Target, the glutathione transferase GstA from Pseudomonadota: MKLYYSAGSCGLASQIALREAGQRFDLVAVDFRTKTTSEGDYLQVTPKGFVPALKLDDGDVITEGAVILQWIADRDPDAGLLPPFGTRQRYEALEWLNFVATDLHKNFAVMFSPVLDADSKARFAEKNLIGKFQYVDRHLSTRDYVLGGKFCVADGYLYNVLCWPGRVNLDATGYASIRNFMARMEQRPSVRASLKAEGLLS

Starting binder, a nanobody (VHH): QLQLVESGGGLVQAGGSLRLSCTASGSTSLMGWFRQGPGKEREFVASITSIIGWTYYADSVKGRFTISRDNAKNTLYLQMNSLKSEDTAVYYCAATPLGERPDEFTHWGKGTRVTVSS

Backbone model:
């Protein structure tokens, strides 16, 4: 399998999930400015032009980070990266994946926008992100991971988007449980290997 | 065994600035600063996660102190600005080694003294 990614972007979550599952994959870096890879035109892999994309061994391509994470987890259910299909706990995990993808990730995309000034971004963050951080911090105050005592792929996605506040000058100094979660995630071999592979850890 | 060595303490006038350093001998997941003033119990000052740099500050220092880390040198810093006499203390570097629960600081340096004169 091939994971198409860009360093410091949302492909980190998919990398973490692949390593947690012990699945074999190759990393292919995408240059977002040129839409190219070492293999050529990235738009030949996916016409959406976004990362991540997971190219399967049969040549099929799965896109959308939250969908890729479910596919990785369901390919090896014994790895325990999602609760079993049809259980209530499965839908709690899907709720977290959707929350991270929309309420955190999409709102961070606004904070990275080159067309908004700093004051507009600050007002946007106050209305759309700070309450979400407070919610996550409170939730993690009694849990090691979003579903409780056991890691799932939603934690990898949450970790990934929570790497971004410093890059958009968002004040993250008041969230002790998130701090503890971030440190806990960084102890996982999958997370450290993924950060190293992206050049974010030496 | 993880070892932590602080430096940068000294005498400084109120309103002044000082930078503390702490070099770690091994990998950590969380690092922080604590302080113990005369006749007081040891209190938390600031902490930072070792890779992404998520920070947390005690209310008494927020806005005046900045915690940071140089991963290449495995060194923790505390930039202390607008110092007050109540900041006078022995400052201790603390860490959680890789593989331990990050809710606990299990390793401590010997401390460095900061004296703020009026």
């Amino acid at each position: 399998m091939k994971l198409y990614y860009s360093a410091g972007s949302c492909g980190l979550a998919s990398q973490i999930a692949l390593r947690e599952a012990g699945q074999r994959f190759d990393l292919v870096a995408v240059d977002f400015r040129t839409k190219t890879t070492s293999e050529g035109d990235y738009l030949q892999v996916t016409p959406k032009g976004f990362v991540p994309a997971l190219k399967l061994d049969d040549g099929d391509v799965i896109t959308e980070g939250a969908v890729i994470l479910q596919w990785i987890a369901d390919r090896d259910p014994d790895a325990g990266l999602l609760p079993p299909f049809g259980t209530r706990q499965r839908y709690e995990a899907l709720e977290w994946l959707n929350f991270v993808a929309t309420d955190l990730h999409k709102n961070f995309a606004v904070m990275f926008s080159p067309v908004l000034d700093a004051d507009s971004k600050a007002r946007f963050a106050e209305k759309n992100l700070i309450g979400k951080f407070q919610y996550v911090d409170r939730h993690l105050s009694t849990r090691d991971y979003v579903l409780g005592g056991k890691f799932c792929v939603a934690d990898g996605y949450l970790y990934n988007v929570l790497c971004w506040p410093g890059r958009v000058n968002l004040d993250a100094t008041g969230y002790a449980s998130i701090r503890n979660f971030m440190a806990r995630m960084e102890q996982r071999p999958s997370v450290r290997a993924s950060l190293k592979a992206e050049g974010l850890l030496s | 065994q993880l070892q932590l060595v602080e430096s940068g303490g000294g005498l400084v006038q109120a309103g002044g600035s000082l930078r503390l350093s702490c070099t770690a001998s091994g990998s950590t997941s969380l690092m922080g600063w604590f302080r113990q003033g005369p006749g007081k119990e040891r209190e938390f000052v600031a902490s930072i996660t070792s890779i992404i740099g998520w920070t947390y500050y005690a209310d008494s220092v927020k806005g005046r102190f900045t915690i940071s880390r140089d991963n290449a040198k495995n060194t923790l810093y505390l930039q202390m600005n607008s110092l007050k006499s109540e900041d006078t203390a022995v400052y201790y570097c603390a860490a959680t080694p890789l593989g331990e629960r990050p809710d606990e600081f299990t390793h401590w340096g010997k401390g460095t003294r900061v004296t703020v004169s009026s």

The site is a largely helical patch of GstA. Binder I52 and W54 lie against a hydrophobic area that includes target L162, C163 and M182, while nearby binder residues meet the target's polar R179, E186 and Q187. Numbering is sequential along each chain, not by an antibody scheme. All structures are models, and effects on binding are predicted from them rather than measured.

## Round 1: I51L

Binder I51 rests against target E186, L195 and L201, and its backbone hydrogen-bonds to E186. With leucine there, computed binding goes down sharply. No reliable pose emerges, so contacts cannot explain the drop. The starting sequence remains the working design.

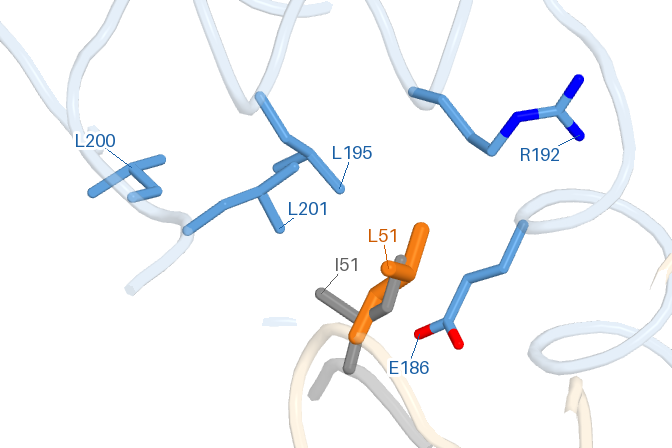
I51L beside target E186, R192, L195 and L201, with the old side chain gray, the new one orange and target residues blue. In every panel, a dashed line is a polar contact in that particular model; the discussion ignores those that don't recur across predictions.

## Round 2: S47K and P102L

Binder S47 hydrogen-bonds to target R179, and P102 lies on target A183 and R184. The pair is predicted to be very damaging and is dropped. The variant cannot be placed with confidence. A lysine beside R179 might be repelled, but neither mutation is tested alone.

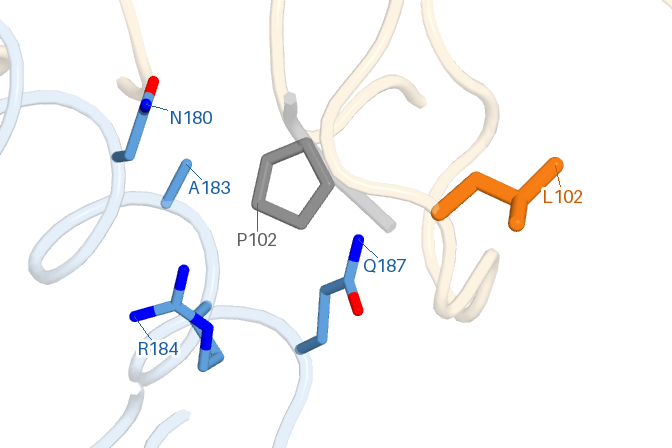
P102L laid onto the earlier design's pose, near target N180, A183, R184 and Q187.

## Round 3: S29A and P97G

Binder S29 touches and hydrogen-bonds to target Q187, which P97 only grazes. Predicted binding is much stronger, and both mutations enter the working design.

A29 still touches Q187 without the hydrogen bond, and G97 remains marginal. Binder P102 gains target N180, while L98 loses Q187 and R192. Replacing rigid proline with flexible glycine may let the loop settle better, though the credit cannot be divided between the mutations.

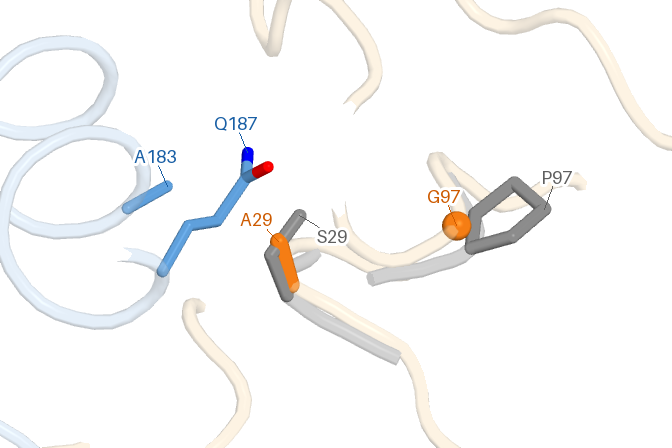
S29A and P97G with target A183 and Q187.

## Round 4: I51L

In the new working design, binder I51 still meets target E186, L195 and L201. Leucine makes predicted binding weaker and is not kept. L51 holds the backbone bond to E186 but trades L195 for R192. Binder W54 loses its hydrogen bond to the target L162 backbone and its contact with Y175. Leucine's different branching may shift the binder, at a cost that new polar links (binder T49 to target E186, K62 to D171) do not repay.

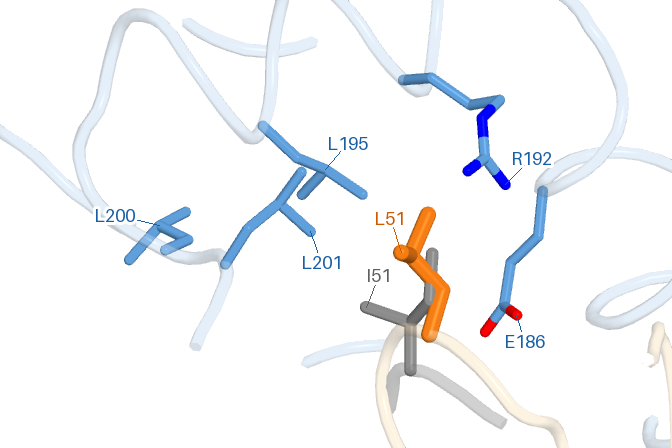
I51L among target E186, R192, L195, L200 and L201.

## Round 5: I52T and P102V

Binder I52 sits against target C163 and M182, with a backbone hydrogen bond to E186, and P102 covers target N180, A183 and R184. The pair is predicted to be tolerated, and the working design stays as it is. Both new residues preserve that packing. T52 hydrogen-bonds to E186 while binder I51 loses its backbone bond there, possibly an even exchange.

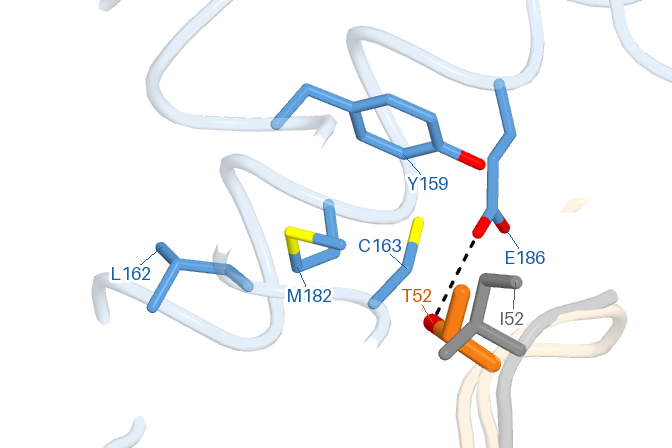
I52T with target Y159, L162, C163, M182 and E186.

## Round 6: P102V

Binder P102, on target N180, A183 and R184, now changes alone. Computed binding holds about level, and proline stays. Valine touches the same three residues, suggesting that a compact nonpolar side chain is enough and the proline ring is dispensable.

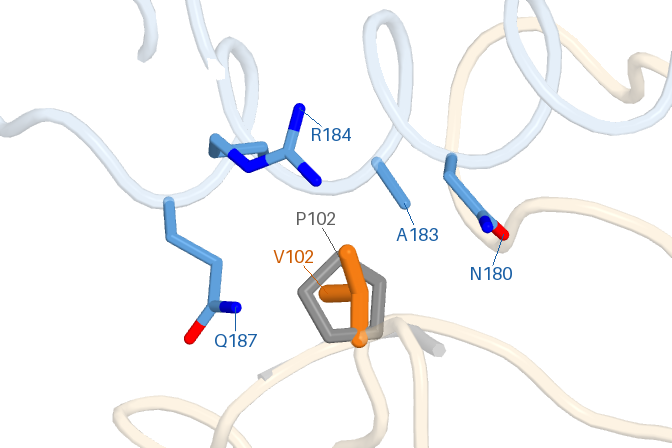
P102V facing target N180, A183, R184 and Q187.

## Round 7: I52T

This round isolates the mutation at binder I52, the neighbor of target C163, M182 and E186. Predicted binding is essentially unchanged, and isoleucine is retained. T52 keeps the old contacts, reaches target Y159 and adds a side-chain hydrogen bond to E186. Threonine branches like isoleucine, and its hydroxyl may make up for its smaller hydrophobic surface.

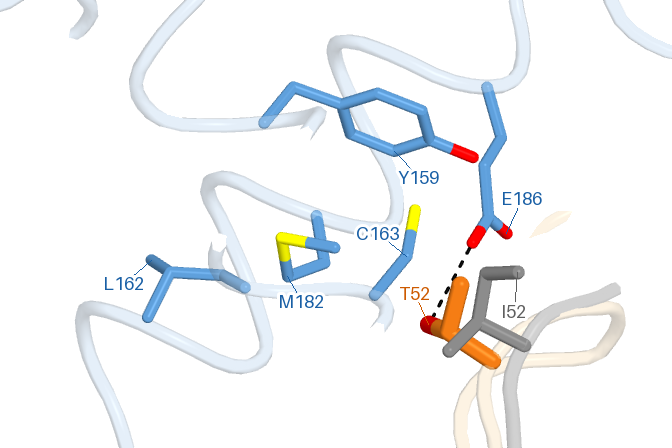
I52T near target Y159, C163, M182 and E186.

## Round 8: I51L and E100D

Binder I51 contacts target E186, L195 and L201, and the E100 backbone hydrogen-bonds to target Q187. Computed binding goes down steeply, so neither mutation is kept. Those contacts all survive, and L51 adds R192, leaving the size of the loss unexplained. Leucine has already fared poorly alone, and the share due to E100D is unknown.

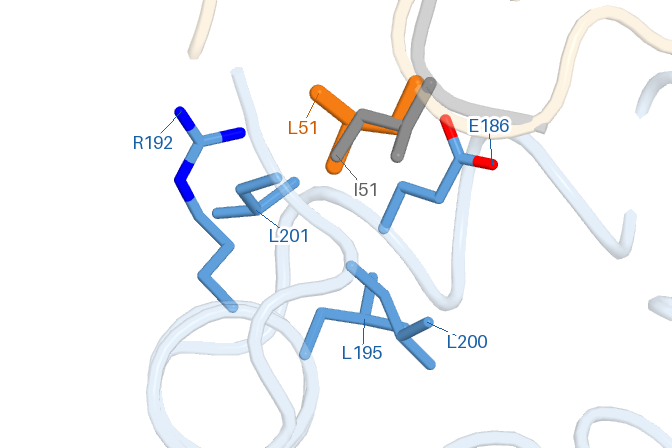
I51L with target E186, R192, L195 and L201 around it.

## Round 9: A29I and Y56F

Binder A29 touches target Q187, and Y56 lies across target G174, Y175, A176 and R179. Together the mutations are predicted to be damaging and are set aside. I29 adds target A183 and F56 keeps the tyrosine's contacts, but binder I51 loses its backbone bond to E186. Either the extra bulk at 29 or the missing hydroxyl at 56 could be responsible.

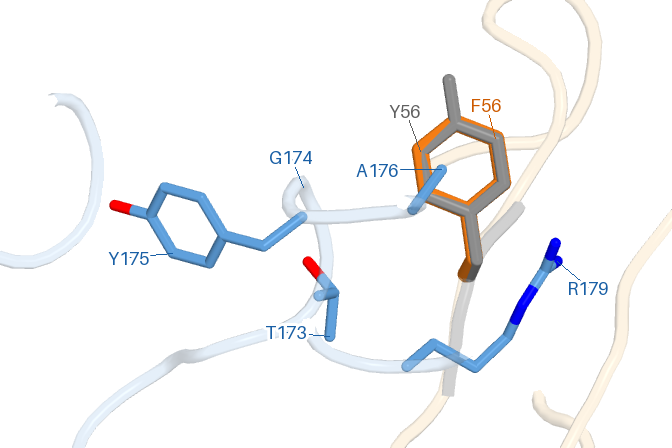
Y56F alongside target T173, G174, Y175, A176 and R179.

## Round 10: G99K

Binder G99 makes a backbone hydrogen bond to target Q187. With lysine, computed binding goes up substantially, and G99K joins the working design.

K99 itself hardly reaches Q187. Instead, the binder G97 backbone takes up a bond to Q187, L98 regains target R192, and A29 gains target A183. The benefit therefore looks indirect: replacing glycine may steady the loop in a shape that presents its neighbors better.

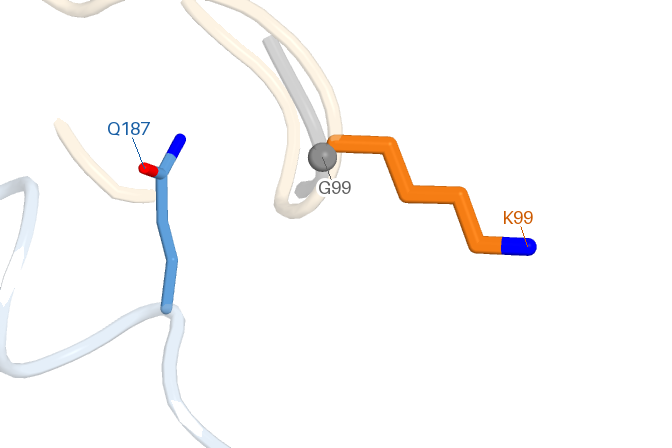
G99K and target Q187.

## Round 11: I51L

With K99 in place, binder I51 again lies against target E186, L195 and L201. Predicted binding is weaker with leucine, so isoleucine stays. L51 keeps these partners and adds R192, while binder W54 loses its bond to the target L162 backbone, as in round 4. Since the two side chains are isomers, shape probably matters here beyond hydrophobicity.

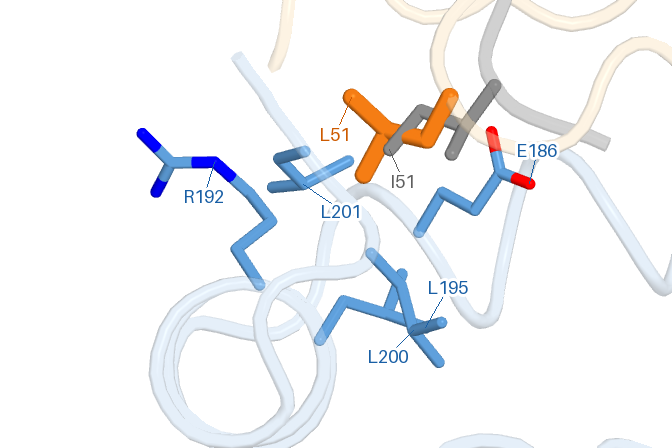
I51L next to target E186, R192, L195, L200 and L201.

## Round 12: P102M

Binder P102 rests on target N180, A183 and R184. Methionine is predicted to be damaging and is not adopted. It keeps these contacts and extends to Q187, but binder R101 loses its salt bridge to target D144, along with its like-charge approach to R184, and D103 no longer packs against N180. A long side chain may displace neighbors that valine leaves in place.

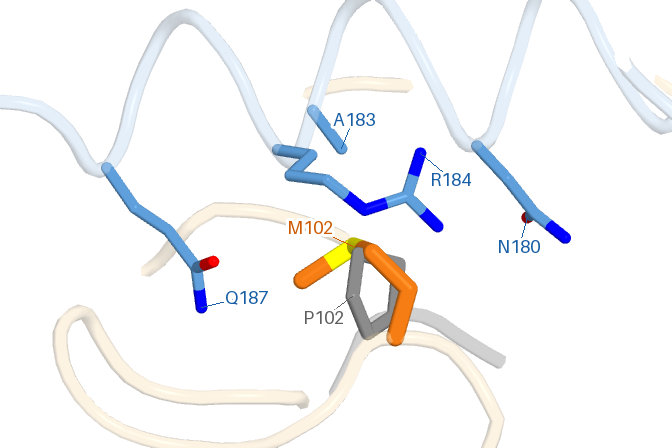
P102M with target N180, A183, R184 and Q187.

## Round 13: S47Y and G97Q

Binder S47 hydrogen-bonds to target R179, and the G97 backbone to target Q187. Predicted binding is far weaker, and both mutations are discarded. There is no trustworthy pose to inspect. Tyrosine might crowd R179, as lysine might in round 2, or glutamine might distort the loop.

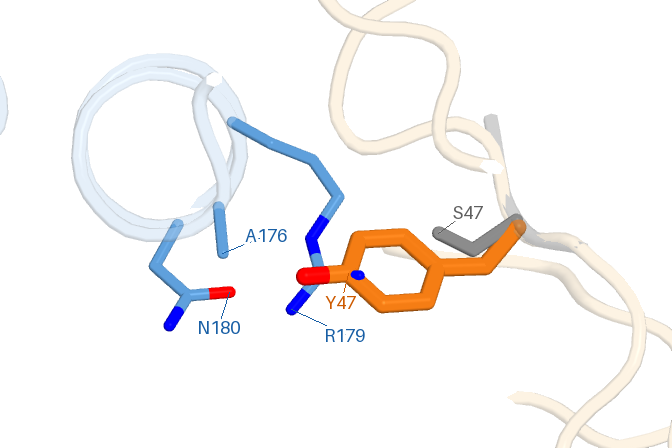
S47Y overlaid on the earlier design's pose, with target A176, R179 and N180.

## Round 14: Y56R and D103F

Binder Y56 spans target G174 to A176 and R179, while D103 touches and hydrogen-bonds to target N180. Computed binding goes far down, leaving the working design unchanged. The variant's placement is uncertain. Arginine would bring positive charge near R179, and a phenylalanine side chain cannot hydrogen-bond to N180, so either could contribute.

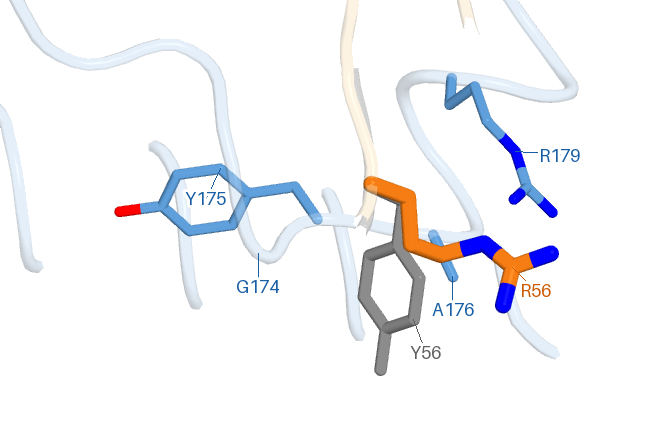
Y56R set onto the earlier design's pose, beside target G174, Y175, A176 and R179.

## Round 15: D103Y

Binder D103, the hydrogen-bond partner of target N180, changes alone. The mutation is predicted to be severely damaging, and aspartate stays. Y103 loses the bond and only brushes N180. A short polar side chain appears to fit where an aromatic ring does not, which could also account for round 14.

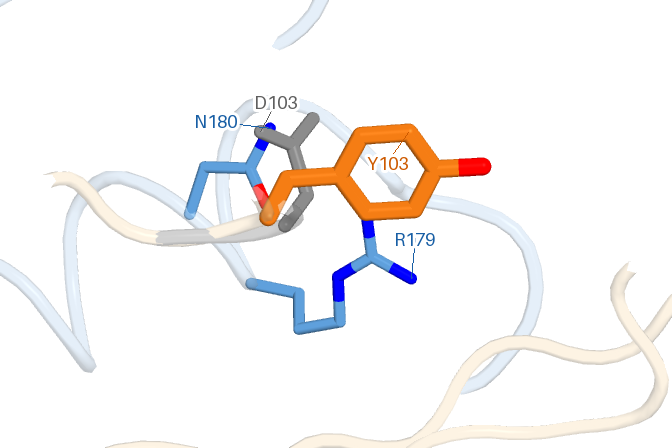
D103Y near target R179 and N180.

## The resulting design

The best design carries S29A, P97G and G99K. Its predicted binding is much stronger than the starting design's, and its interface is modelled with confidence.

Final sequence: QLQLVESGGGLVQAGGSLRLSCTASGSTALMGWFRQGPGKEREFVASITSIIGWTYYADSVKGRFTISRDNAKNTLYLQMNSLKSEDTAVYYCAATGLKERPDEFTHWGKGTRVTVSS

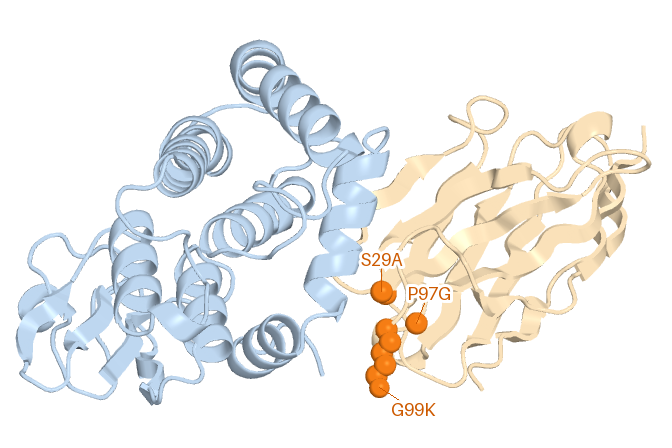
The whole final complex, with the target pale blue, the binder pale orange and side chains that differ from the start as orange spheres.

## What GstA wants from a binder

In the models, binder W54 and I52 cover the hydrophobic area around target L162, C163 and M182, while L30, S47 and Y56 gather around target R179. W54 is never mutated, so its importance is inferred from contacts alone. The predictions favor isoleucine at 51, isoleucine or threonine at 52, compact proline or valine at 102, and aspartate at 103 to bond with target N180. Near target Q187, they favor small A29 and G97 as a pair, and lysine over glycine at 99, probably for loop shape.

The predictions disfavor leucine at binder position 51 in every background tried, methionine at 102 and aromatic rings at 103. Large or positive side chains at 47 and arginine at 56, all beside target R179, also look risky, as does A29I with Y56F, though that evidence comes only from paired mutations.